Scientist: The target is a stress-response A/B barrel domain-containing protein from Geodermatophilaceae: MLRHVVLFTWTEDTDPATRAATIAALRRLPEEVGGMTSFAIGPDLGLREGNAHTALVADFPDEEAYRGYATDERHLAVIAEHVTPHLAARSAVQYEVPTP

The starting antibody Fv, with its heavy chain (HC) and light chain (LC) each numbered sequentially, is: VH: QVQLVESGGGVVRPGRSLRLSCAASGFRFSIHSMNWVRQAPGKGLEWVAYILIFGEFMYYRDSVKGRFTISRDDSKNTLYLQMNSLRTEDTAVYYCARTNLAINSKGRFSFVMDVWGLGTTVTVSS VL: DIVMTQSPLSLSVTPGEPASISCRSSQSLLKDGKSNKLDWYLQKPGHSPQLLIYLGSTRFSGVPDRFSGSGSGTEYTLKISRVEAEDVGVYYCMQKLQFPYTFGQGTKLEIK

Colleague: All structures and binding effects here are predicted by computation, and none is measured in an experiment.

Scientist: What does HC F54D, in CDR-H2, do?

Colleague: Predicted binding is greatly reduced. The phenylalanine lies against target I79, T84, L87 and R90, whereas the aspartate variant cannot be placed reliably on the target. A short, charged side chain is probably a poor substitute for a ring covering this largely nonpolar patch. The starting design remains the running best.

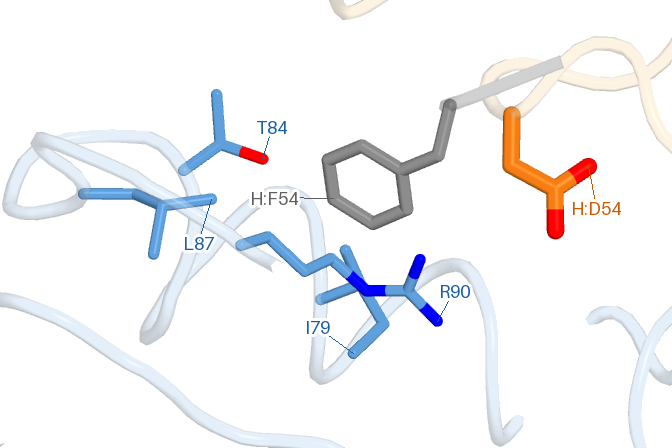
HC F54D is shown with the old side chain in gray, the new one in orange, and target I79, T84, L87 and R90 in blue. In every panel, a dashed line is a polar contact in that particular model; a bond that most other predictions lack is treated as absent in the text.

Scientist: How about LC K96P, in CDR-L3?

Colleague: That variant is far superior by the score and becomes the running best. The lysine has no stable contact with the target, and the proline only grazes target E73. Elsewhere, however, LC K31 gains a salt bridge to that glutamate. Proline restricts the backbone, so it may help indirectly by shaping the light-chain loops.

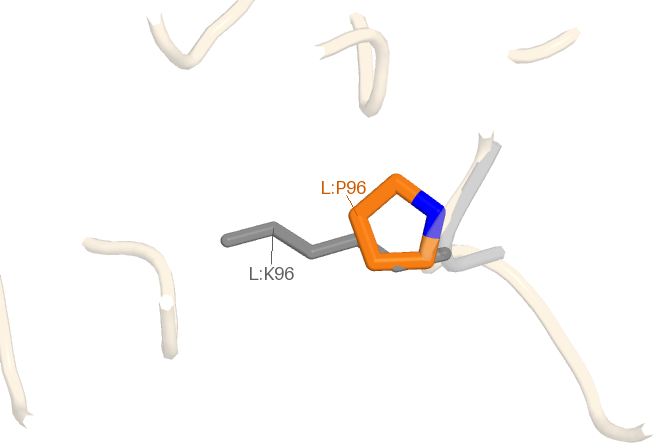
LC K96P is shown with the old binder laid onto the new pose and no target residue close enough to draw.

Scientist: With that proline carried forward, what happens with HC F54Y?

Colleague: Predicted binding is essentially unchanged. Phenylalanine touches target I79, L87 and R90 in the running best, while tyrosine keeps only the R90 contact. Set beside the aspartate result, this suggests that an aromatic ring matters more than its exact contacts. Phenylalanine stays.

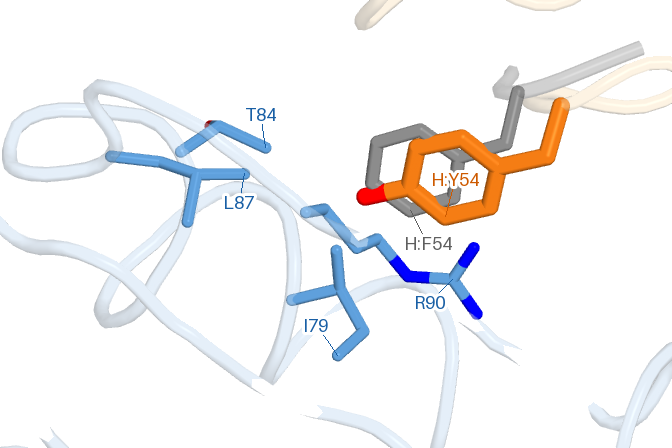
HC F54Y appears beside target I79, T84, L87 and R90.

Scientist: And HC H32Y, in CDR-H1?

Colleague: It improves predicted binding, so it joins the running best. Neither histidine nor tyrosine makes a lasting contact with the target, and the contacts therefore don't explain the gain.

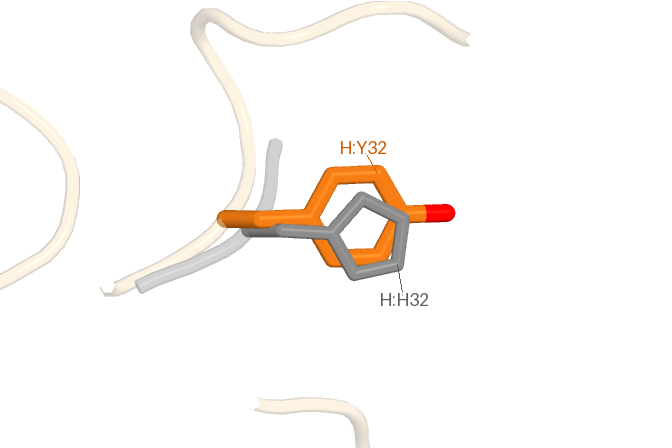
HC H32Y is shown with no target residue near enough to draw.

Scientist: What comes of HC L101D, in CDR-H3?

Colleague: The variant is far inferior by the score and is set aside. Leucine rests against target A80, but with aspartate the model finds no dependable binding arrangement. Alanine offers only a methyl group, which suits a hydrocarbon neighbor and probably cannot compensate for stripping water from a carboxylate.

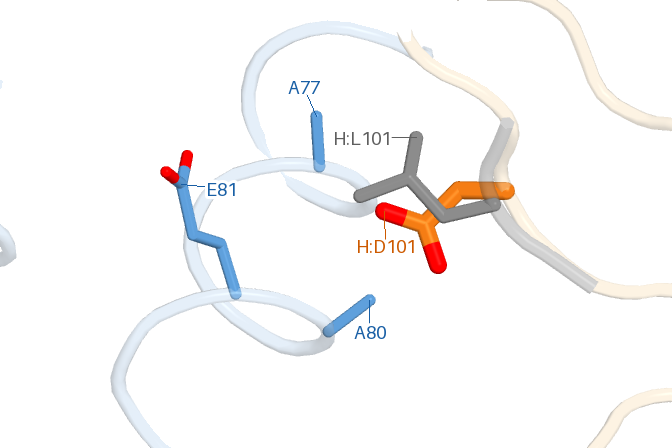
The HC L101D variant is laid onto the earlier design's pose, with target A77, A80 and E81.

Scientist: How does HC I53L, in CDR-H2, compare?

Colleague: It is about level by the score, so isoleucine remains. Both side chains just brush target L76, I79 and T84. Such light contact seems insensitive to where the side chain branches.

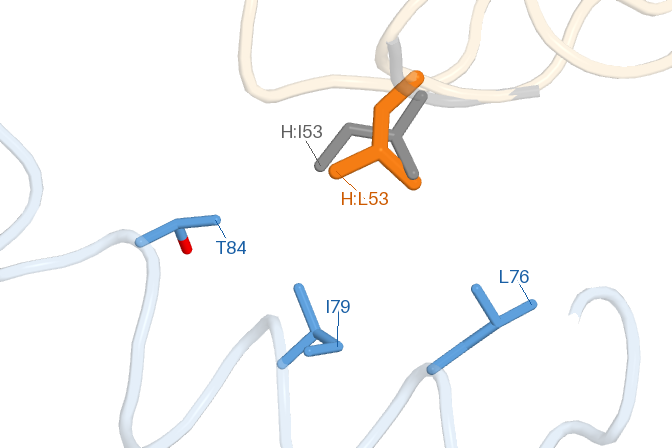
HC I53L is drawn with target L76, I79 and T84.

Scientist: What about HC F57W, in the same loop?

Colleague: Predicted binding is much the same. Tryptophan covers target Y66, R67, A70 and T71, just as phenylalanine does, while HC F54 loses its contact with target L87. This helical surface apparently accepts a larger ring without rewarding it, and the mutation is not kept.

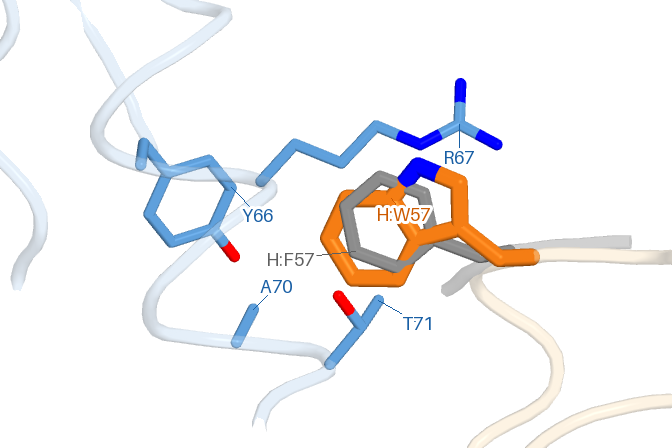
HC F57W appears with target Y66, R67, A70 and T71.

Scientist: What is the effect of HC R28W, in CDR-H1?

Colleague: It sharply reduces predicted binding. Arginine donates a hydrogen bond to the backbone of target L87, and tryptophan trades that for packing against target A88 and A89. HC I53 also gains packing against target L76, while HC F54 loses target L87. The new nonpolar contacts apparently cannot replace arginine's polar interaction, so the running best stands.

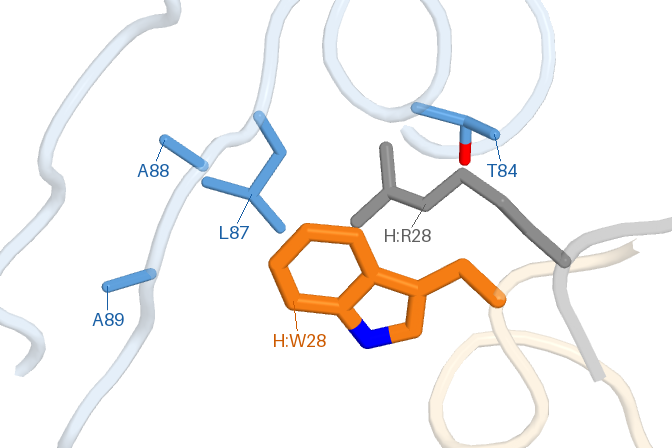
HC R28W is shown near target T84, L87, A88 and A89.

Scientist: And HC F111N, in CDR-H3?

Colleague: By the score it is far inferior, and phenylalanine stays. The ring sits against E73, L76 and A77 on a target helix, whereas the asparagine variant has no trustworthy placement. A small polar amide likely cannot supply the broad nonpolar face that this spot favors.

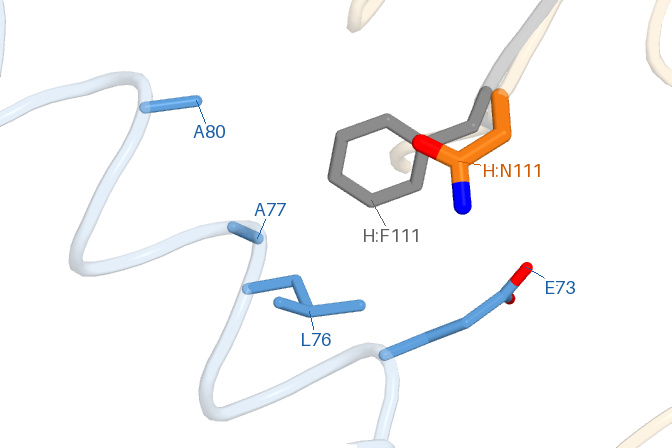
The HC F111N variant is laid onto the earlier design's pose, beside target E73, L76, A77 and A80.

Scientist: How does HC L101T fare?

Colleague: Predicted binding is greatly reduced, so leucine is retained. In place of a complex with leucine against target A80, the prediction gives only an uncertain arrangement. Threonine is neutral, so charge alone cannot account for both this result and the aspartate one. Both residues are more polar than leucine and offer less hydrocarbon surface, which may be the shared problem.

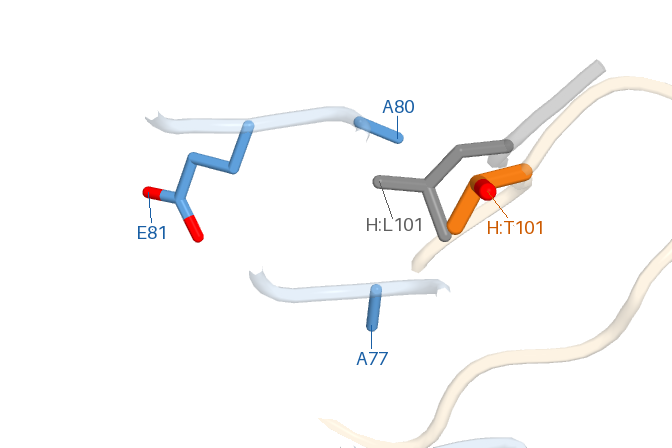
HC L101T is drawn beside target A77, A80 and E81.

Scientist: What does HC F111L give?

Colleague: A large reduction in predicted binding. Leucine still meets target E73 and L76 but loses A77. Elsewhere, HC F57 loses target T71 and HC L101 loses target A80, although HC L52 gains packing against target A70, and HC I53 against target L76 and I79. Together with the asparagine result, this suggests that the ring's size and flat shape help seat the interface. The running best keeps phenylalanine.

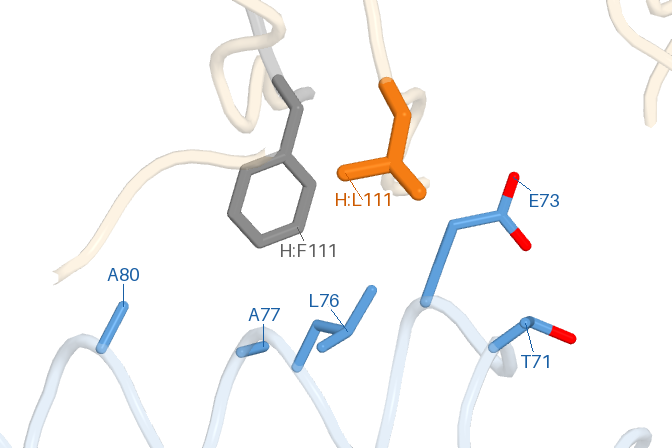
HC F111L appears with target T71, E73, L76, A77 and A80.

Scientist: What happens with HC F57G?

Colleague: It is inferior by the score and is not carried forward. Phenylalanine spans target Y66, R67, A70 and T71, while glycine holds no consistent contact. Since tryptophan is tolerated, the lost ring surface is a plausible cause, though glycine could also loosen the loop.

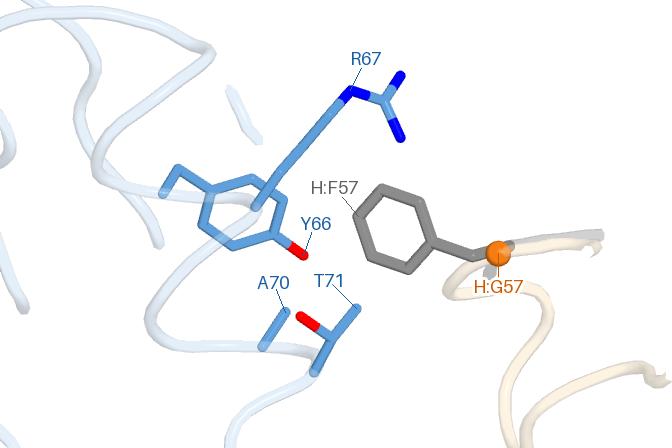
HC F57G is shown alongside target Y66, R67, A70 and T71.

Scientist: And HC L101A?

Colleague: That variant is far inferior by the score, leaving the running best as it is. Alanine only skims target A80, where leucine fits snugly, and HC F109 gains contact with target E81 while losing target E73. Alanine adds no polarity, so the likeliest link among the aspartate, threonine and alanine variants is too little nonpolar bulk.

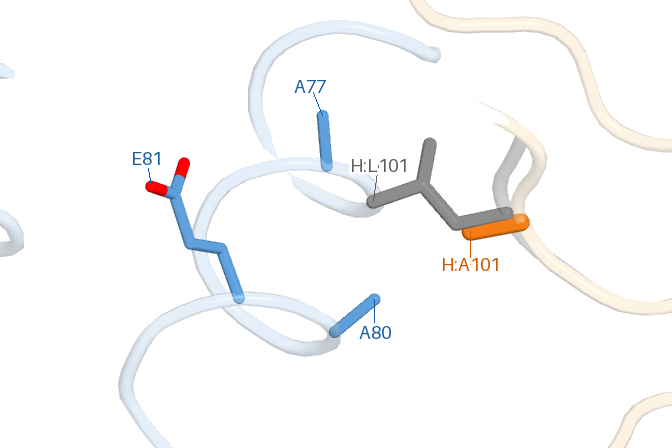
HC L101A appears near target A77, A80 and E81.

Scientist: How about HC S30W, in CDR-H1?

Colleague: Predicted binding is improved, and this becomes the running best. Serine has no persistent target contact, whereas tryptophan lies across target L87, A88 and A89, where a loop enters a strand. HC I103 also gains contact with target E81. The large ring probably helps by covering nonpolar surface that serine cannot reach.

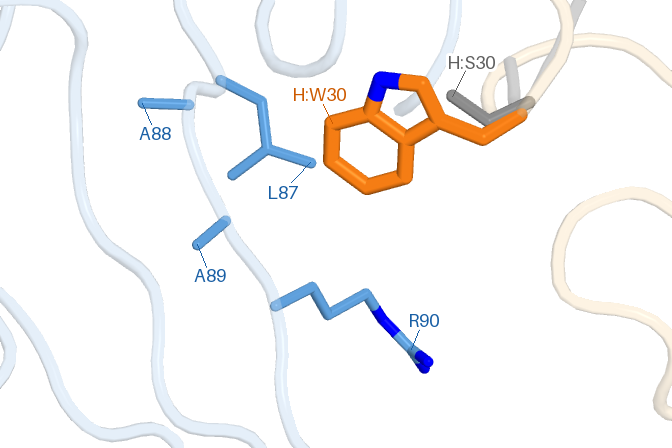
HC S30W is drawn with target L87, A88, A89 and R90.

Scientist: On that background, what does HC R28W do?

Colleague: Predicted binding is again greatly reduced, so arginine stays. It now hydrogen-bonds to the backbone of target T84 and L87, while tryptophan makes only glancing contact with target T11 and L87. Arginine's long reach and hydrogen-bond donors appear well suited to this stretch of backbone in both backgrounds.

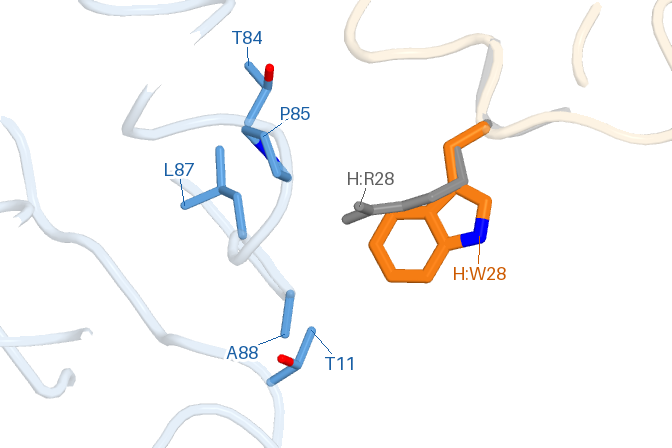
HC R28W is shown with target T11, T84, P85, L87 and A88.

Scientist: What about HC N100K, in CDR-H3?

Colleague: Predicted binding is effectively unchanged, and the mutation is not kept. Neither asparagine nor lysine engages the target steadily, which may be why the added charge matters so little.

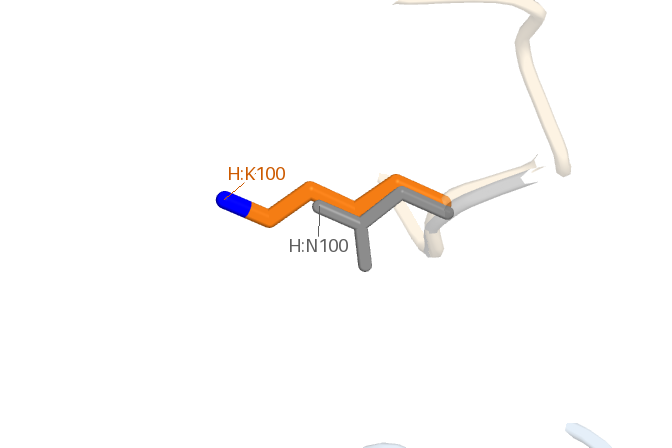
HC N100K is shown with no target residue close enough to draw.

Scientist: Which design is best overall?

Colleague: The one carrying LC K96P, HC H32Y and HC S30W. It is far superior to the start by the score, and its interface is predicted with confidence. Its sequence is: VH: QVQLVESGGGVVRPGRSLRLSCAASGFRFWIYSMNWVRQAPGKGLEWVAYILIFGEFMYYRDSVKGRFTISRDDSKNTLYLQMNSLRTEDTAVYYCARTNLAINSKGRFSFVMDVWGLGTTVTVSS VL: DIVMTQSPLSLSVTPGEPASISCRSSQSLLKDGKSNKLDWYLQKPGHSPQLLIYLGSTRFSGVPDRFSGSGSGTEYTLKISRVEAEDVGVYYCMQPLQFPYTFGQGTKLEIK

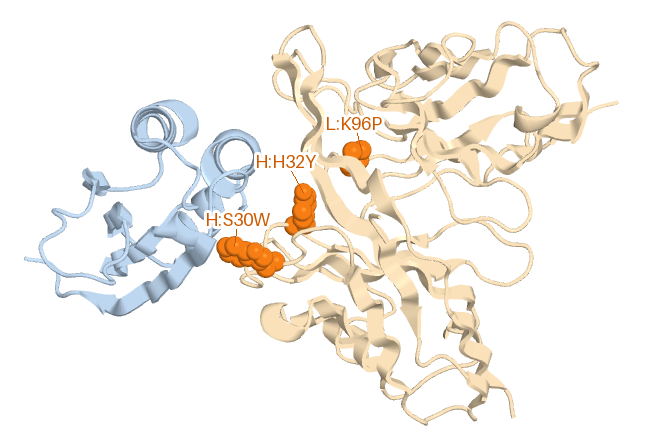
The whole final complex is shown with the target in pale blue, the binder in pale orange, and side chains that differ from the start as orange spheres.

Scientist: So what does this target want from a binder?

Colleague: The predictions favor substantial nonpolar side chains against the target helix from E73 to E81, especially leucine at HC 101 and phenylalanine at HC 111. They also favor aromatic rings in CDR-H2: phenylalanine or tyrosine at HC 54 against target R90, and phenylalanine or tryptophan at HC 57 against target R67, A70 and T71. In CDR-H1, they prefer arginine at HC 28 for backbone hydrogen bonds and tryptophan at HC 30 to cover target L87 to A89.

Proline at LC 96 and tyrosine at HC 32 are favored too, probably for indirect reasons. LC K31 and LC K37 form modelled salt bridges with target E73, though no variant tests them directly.

The predictions argue against smaller or polar residues at HC 101 and HC 111, against removing the rings at HC 54 and HC 57, and against giving up the hydrogen bonds of HC R28 for aromatic bulk.